Designing a minibinder against a Propioniciclava acetyltransferase

The target, an acetyltransferase or one domain of it: MAGMTDLHEILGALRPYVRQGAYVVVTTQTPPDIVYHARIVEDEGTTLVLDQAIADEYHLTYEGVFGWITLEAHTSLQAVGITAAVSNALARVGLSCNVLAGYYHDHLLVPLDSVEEALGVLGGLGE

The starting binder: SEKEQLRKNLERNKESRERFKKNAERFAKEHPDEVTDYMKEVFKDFYEAYERAIKRLEELLAQ

Predicted starting complex, target first:
Amino acid sequence: MAGMTDLHEILGALRPYVRQGAYVVVTTQTPPDIVYHARIVEDEGTTLVLDQAIADEYHLTYEGVFGWITLEAHTSLQAVGITAAVSNALARVGLSCNVLAGYYHDHLLVPLDSVEEALGVLGGLGE
Amino acid sequence: SEKEQLRKNLERNKESRERFKKNAERFAKEHPDEVTDYMKEVFKDFYEAYERAIKRLEELLAQ
Repeated sequence: MAGMTDLHEILGALRPYVRQGAYVVVTTQTPPDIVYHARIVEDEGTTLVLDQAIADEYHLTYEGVFGWITLEAHTSLQAVGITAAVSNALARVGLSCNVLAGYYHDHLLVPLDSVEEALGVLGGLGE
Repeated sequence: SEKEQLRKNLERNKESRERFKKNAERFAKEHPDEVTDYMKEVFKDFYEAYERAIKRLEELLAQ
């Protein structure tokens, strides 16, 4: 029963944690042999999520710099409403959110310049 | 060019650092009870990350 009662309790127990460092999202037709944290193959090119420092050393251009927030609670990939609630809450304060669905955890990339606001918003969920 | 790409990254980081400072100051003013030791550590870590990135980008452009 992953219904509305479960959603409210899940949101109150997300336990957002900021991963140290700055991260970027790039796209490339010819992905270099570099360390990355996530990869998505698209028709237009390959998306890589990687450390900002690596992108700069390899002269990869990025549009923005992100902070990485991991939701420490184990979330179901099929849990109803978690992504929508998180994204909506951030949107209400004008923050974009890029969600990476891991096997064990959901991960959020938020603008690095707004990580403190994002943490505040996420910490208030489920109240 | 590769240098043009680095210049874009440098400009983006400088602009983002200034927004970060403004946003952090606003957050502390509007939410003083939420400025915990953890949040202070987050601010310090990310400000230093901006400074490291900007310094490194300037070094790469000087080569």

The target site has an acidic helix bearing Q52, D56 and E57, followed by a loop from H59 to G64. Alongside lie the strand residues Y17 and V18, and a stretch from L112 to G120 that mixes hydrophobic and acidic side chains. The binder meets this surface with two helices.

All structures and binding outcomes here are computed, and none has been checked by experiment. Each design makes two changes to the template, the best binder so far, so neither change can be judged alone.

1. If I introduce N13->A and M39->F, does predicted binding go down? Yes, it drops sharply. In the template, N13 on helix 1 hydrogen-bonds to target Q52 and Y62, and M39 on helix 2 rests against target E116 and L119. Alanine cannot make those bonds, and a rigid ring may fit poorly where methionine bends. No reliable pose emerges, so these reasons are inferences.

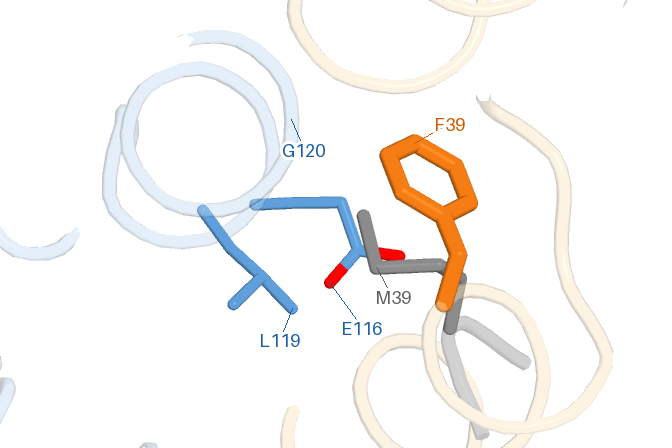
M39->F beside target E116, L119 and G120, with the old side chain gray, the new one orange and target residues blue. Here and below, any dashes link polar atoms that lie close in one sampled model; only those that persist from model to model count as bonds in the text.

2. Do N9->Y and F46->H help or harm predicted binding? They harm it badly, and the binder cannot be placed with confidence. The template's N9 hydrogen-bonds to target D56 and the backbone of target L60, bonds a long tyrosine probably cannot reproduce. Histidine brings polarity where F46 covers the hydrophobic target residues V18, L112 and V115.

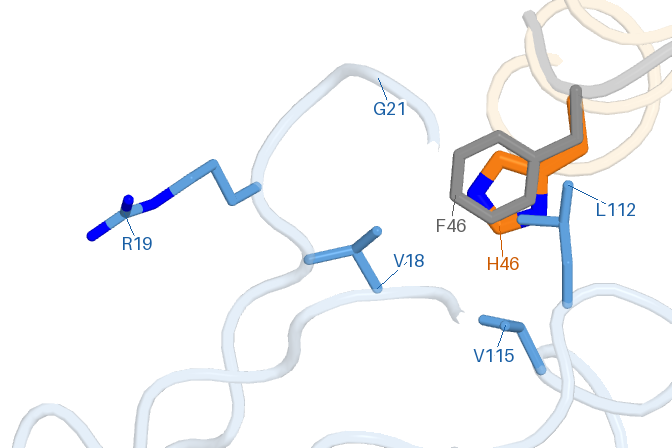
F46->H, laid onto the template's pose, near target V18, L112 and V115.

3. Is the design with F43->W and L57->W expected to bind less or more avidly than the template? Far less avidly. On the template's helix 2, F43 only grazes target E116, while L57 leans on target D56. Tryptophan may be too bulky at either position, but there is no trustworthy pose to show it.

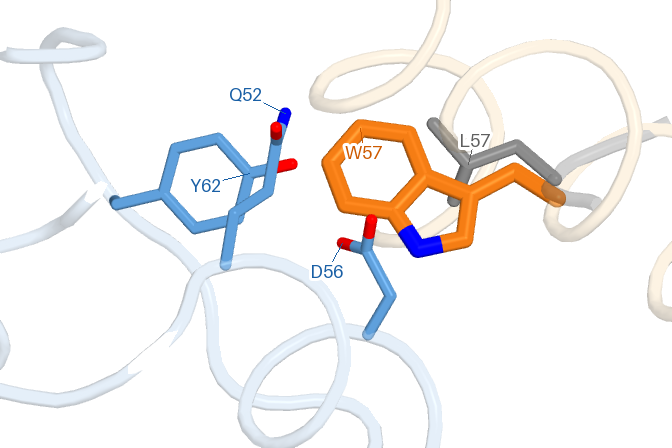
L57->W, laid onto the template's pose, near target Q52, D56 and Y62.

4. If we make L6->Q and F27->N, do we lose predicted affinity? Yes, it falls steeply, and the pose becomes uncertain. Toward opposite ends of helix 1, the template's L6 lies against target H59 and F27 covers target E116 and E117. Even polar target residues offer carbon surfaces, which amides probably cover less well.

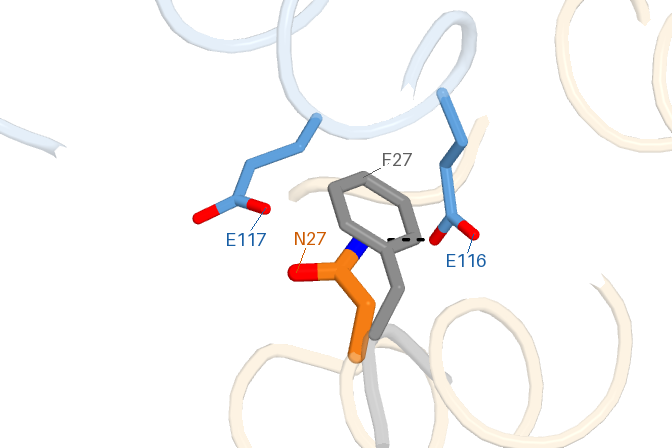
F27->N beside target E116 and E117.

5. Do F20->H and F43->I reduce predicted binding? No, they increase it. H20 keeps the old ring's contact with target D113 and adds a hydrogen bond to target E116, as suits a hydrogen donor among acids. I43 settles against that same glutamate, and the binder's L60 now meets target D56. This design becomes the template.

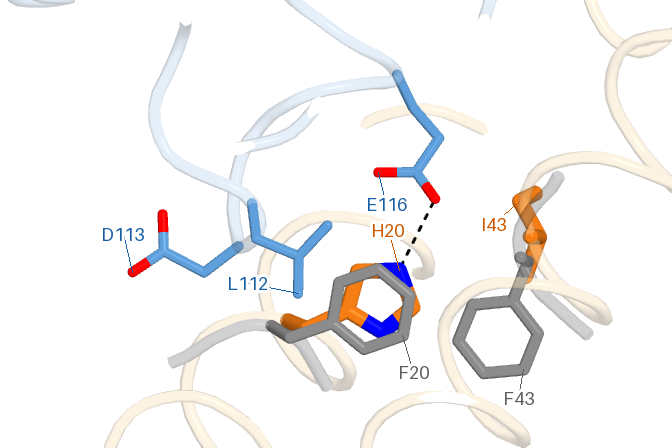
F20->H and F43->I with target L112, D113 and E116.

6. If I introduce N23->T and M39->K, does modelled binding go down? Yes, a long way, leaving no dependable pose. The template's N23 hydrogen-bonds to target S114 and the backbone of target D113, which shorter threonine may not reach. Lysine might seem suited to target E116, but it also brings charge beside the hydrophobic target L119.

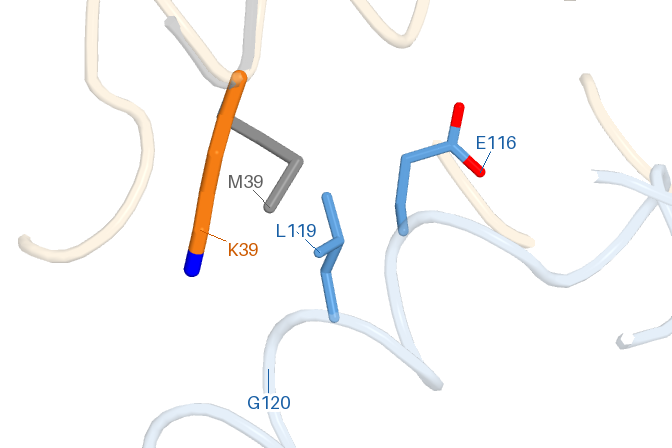
M39->K, laid onto the template's pose, near target E116, L119 and G120.

7. Do L6->S and L60->V help or harm predicted binding? They harm it greatly. Serine scarcely reaches target H59, where L6 sat snugly. V60, near the end of helix 2, gives up target D56 and only brushes H59. The binder's R56 also loses its salt bridge to target E57, so smaller side chains seem to loosen this end of the interface.

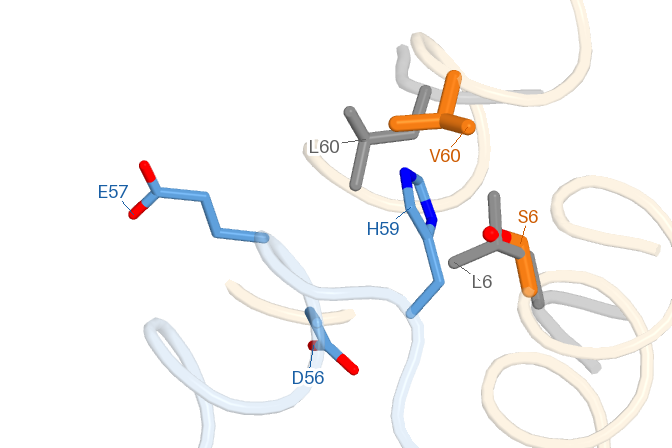
L6->S and L60->V with target D56, E57 and H59.

8. Is the design with Q5->I and S16->G expected to bind less or more avidly? More avidly. Q5 only skimmed target H59 and T61, whereas I5 presses a hydrophobic side chain against H59. Glycine, like the serine before it, hardly meets target D113. The binder's A24 gains a backbone hydrogen bond to target E116, while its H20 and N23 lose their bonds to target E116 and S114, and its L60 eases off target D56. Both changes join the template.

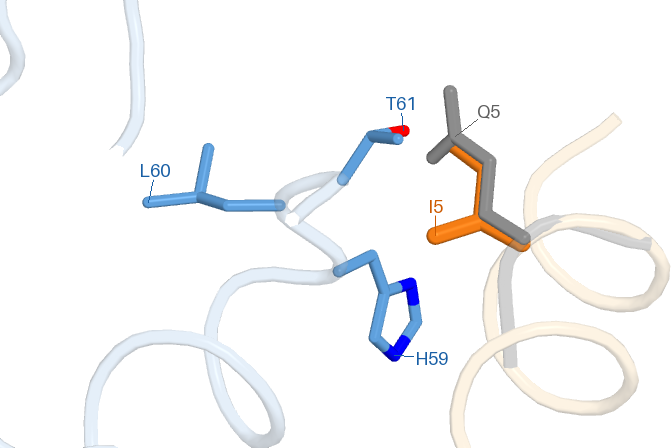
Q5->I beside target H59, L60 and T61.

9. If we make R56->S and L60->A, do we lose predicted affinity? Yes, a great deal. Neither short side chain stays in touch with the target. The binder's L60 was only lightly engaged, but R56 formed a salt bridge with target E57, so the lost charge pair is a plausible cause. The binder's N9 also loses its bond to target D56.

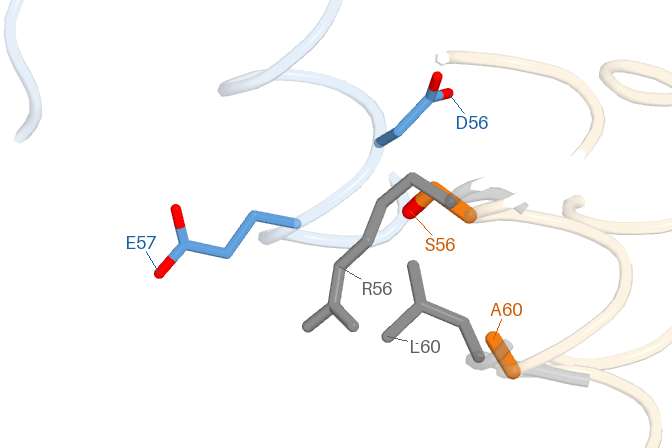
R56->S and L60->A with target D56 and E57.

10. Do F27->E and L60->F reduce predicted binding? Yes, they do. E27 loses the ring's hold on target E116 and E117, probably repelled by their like charge. F60 does lie more closely against target D56 and E57, but the binder's R56 switches its salt bridge from E57 to D56, and its I5 and N9 lose contacts.

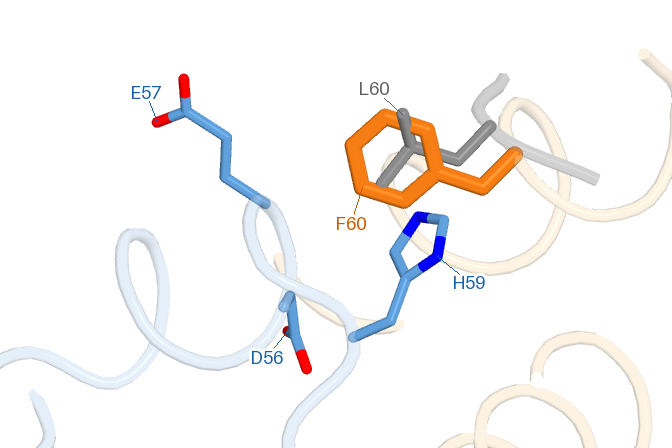
L60->F beside target D56, E57 and H59.

11. If I introduce R19->P and A24->K, does computed binding go down? Yes, it drops sharply. Proline gives up R19's salt bridge with target D113 and may also distort helix 1. K24 finds no lasting partner despite the nearby acids, and A24's backbone bond to target E116 disappears.

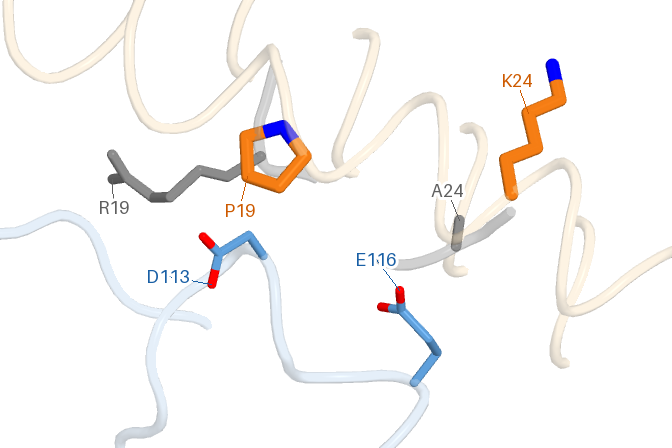
R19->P and A24->K with target D113 and E116.

12. Do F46->Y and Y50->L help or harm predicted binding? They harm it. Y46 touches the same target residues as phenylalanine (V18, G67, L112 and V115), and L50 still meets target L112. These direct contacts do not explain the decline. Elsewhere, the binder's A24 loses its bond to target E116, and its Y38 stops resting on target V18.

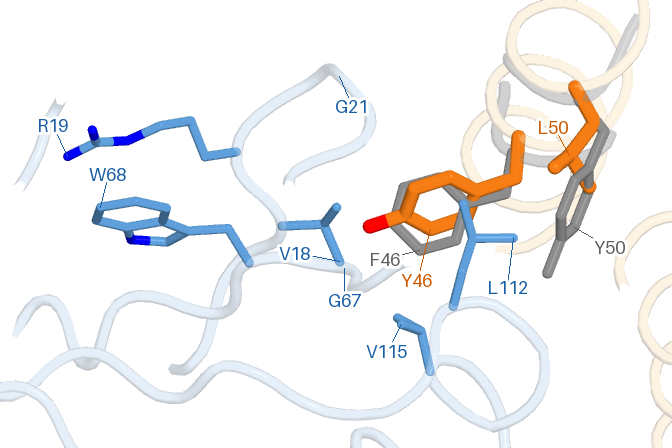
F46->Y and Y50->L with target V18, G67, L112 and V115.

13. Is the design with A24->V and F46->V expected to bind less or more avidly? More avidly. V24 trades a backbone bond for packing against target E116, while V46 keeps only target L112 among the ring's partners. The binder's H20 and N23 regain their bonds to target E116 and S114, and its Y38 shifts its packing from target V18 to L119. A smaller, still nonpolar residue at 46 may let the helices seat better. This becomes the template.

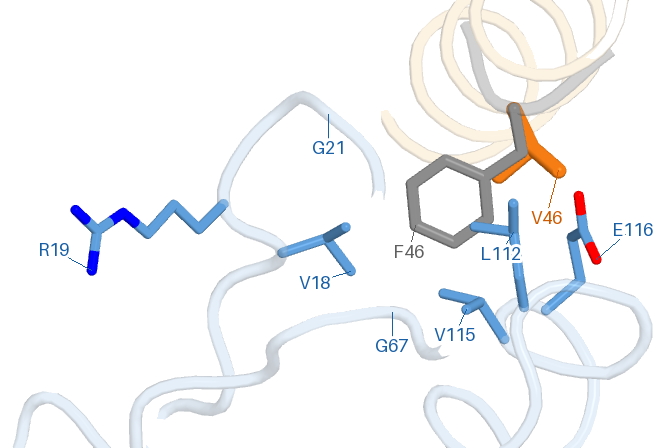
F46->V near target V18, G67, L112 and V115.

14. If we make N13->W and H20->Y, do we lose predicted affinity? Yes, it falls. W13 spreads over target A22, Q52, V65 and L112 and keeps the hydrogen bond to Y62, but loses the one to Q52. Y20 still bonds to target E116. The larger rings may displace their neighbors, since the binder's N9 and N23 lose hydrogen bonds and its V24 leaves target E116.

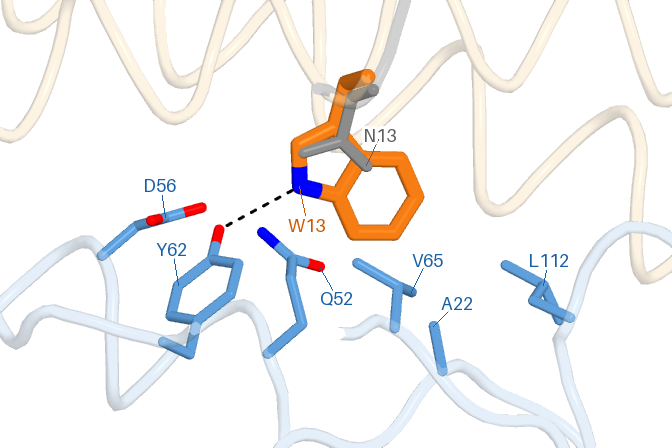
N13->W among target A22, Q52, Y62, V65 and L112.

15. Do R12->Y and L57->H reduce predicted binding? Yes, they weaken it. R12 hydrogen-bonded to the target backbone at Y62 and E63, whereas Y12 simply lies against target G64 and V65. H57 adds a hydrogen bond to target D56, but the binder's N9 loses its own, and its E2 and I5 lose contacts with target H59. Helix 1 seems less well anchored.

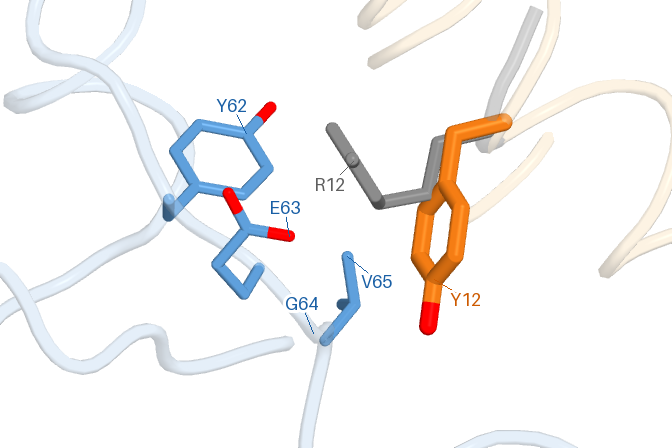
R12->Y beside target Y62, E63, G64 and V65.

16. If I introduce F27->Q and Y38->F, does predicted binding go down? Yes, it drops. Q27 still touches target E117 but no longer E116. Without the hydroxyl, F38 cannot hydrogen-bond to the backbone of target V18, and it also leaves target Y17 and L119. That bond may be what holds the ring in place.

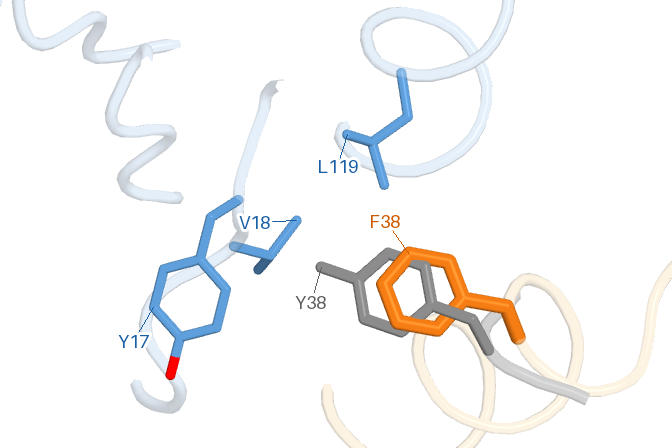
Y38->F beside target Y17, V18 and L119.

Design 13 is the best overall, and it is predicted to bind far better than the start. It carries Q5->I, S16->G, F20->H, A24->V, F43->I and F46->V.

Its sequence: SEKEILRKNLERNKEGRERHKKNVERFAKEHPDEVTDYMKEVIKDVYEAYERAIKRLEELLAQ

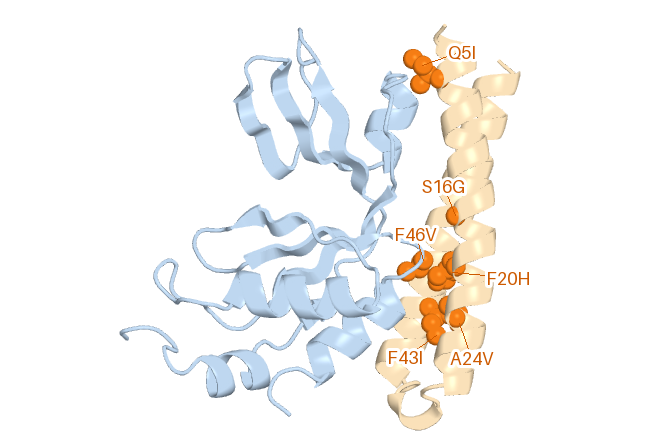
The final complex, with the target pale blue, the binder pale orange and the side chains that differ from the start as orange spheres.

What does this target want from a binder? The predictions favor hydrophobic residues at binder positions 5 and 6 against target H59, and N9, R12 and N13 to hydrogen-bond with the target's Q52 to E63 region. They favor arginines at 19 and 56 opposite target D113 and E57, and hydrogen bonding from H20 and N23 to target E116, D113 and S114. Around target E116 and L119, they favor nonpolar packing from V24, F27, M39 and I43. The binder's Y38 offers a hydroxyl to the backbone of target V18, its V46 and Y50 cover target L112, and its L57 rests on target D56.

With the caution that every change has a partner, the predictions argue against polar residues at 6 and 27, lysine at 24 or 39, proline at 19, and large rings at 9, 12, 13 or 57. Touching more of the target does not by itself improve a design, especially when existing hydrogen bonds are lost.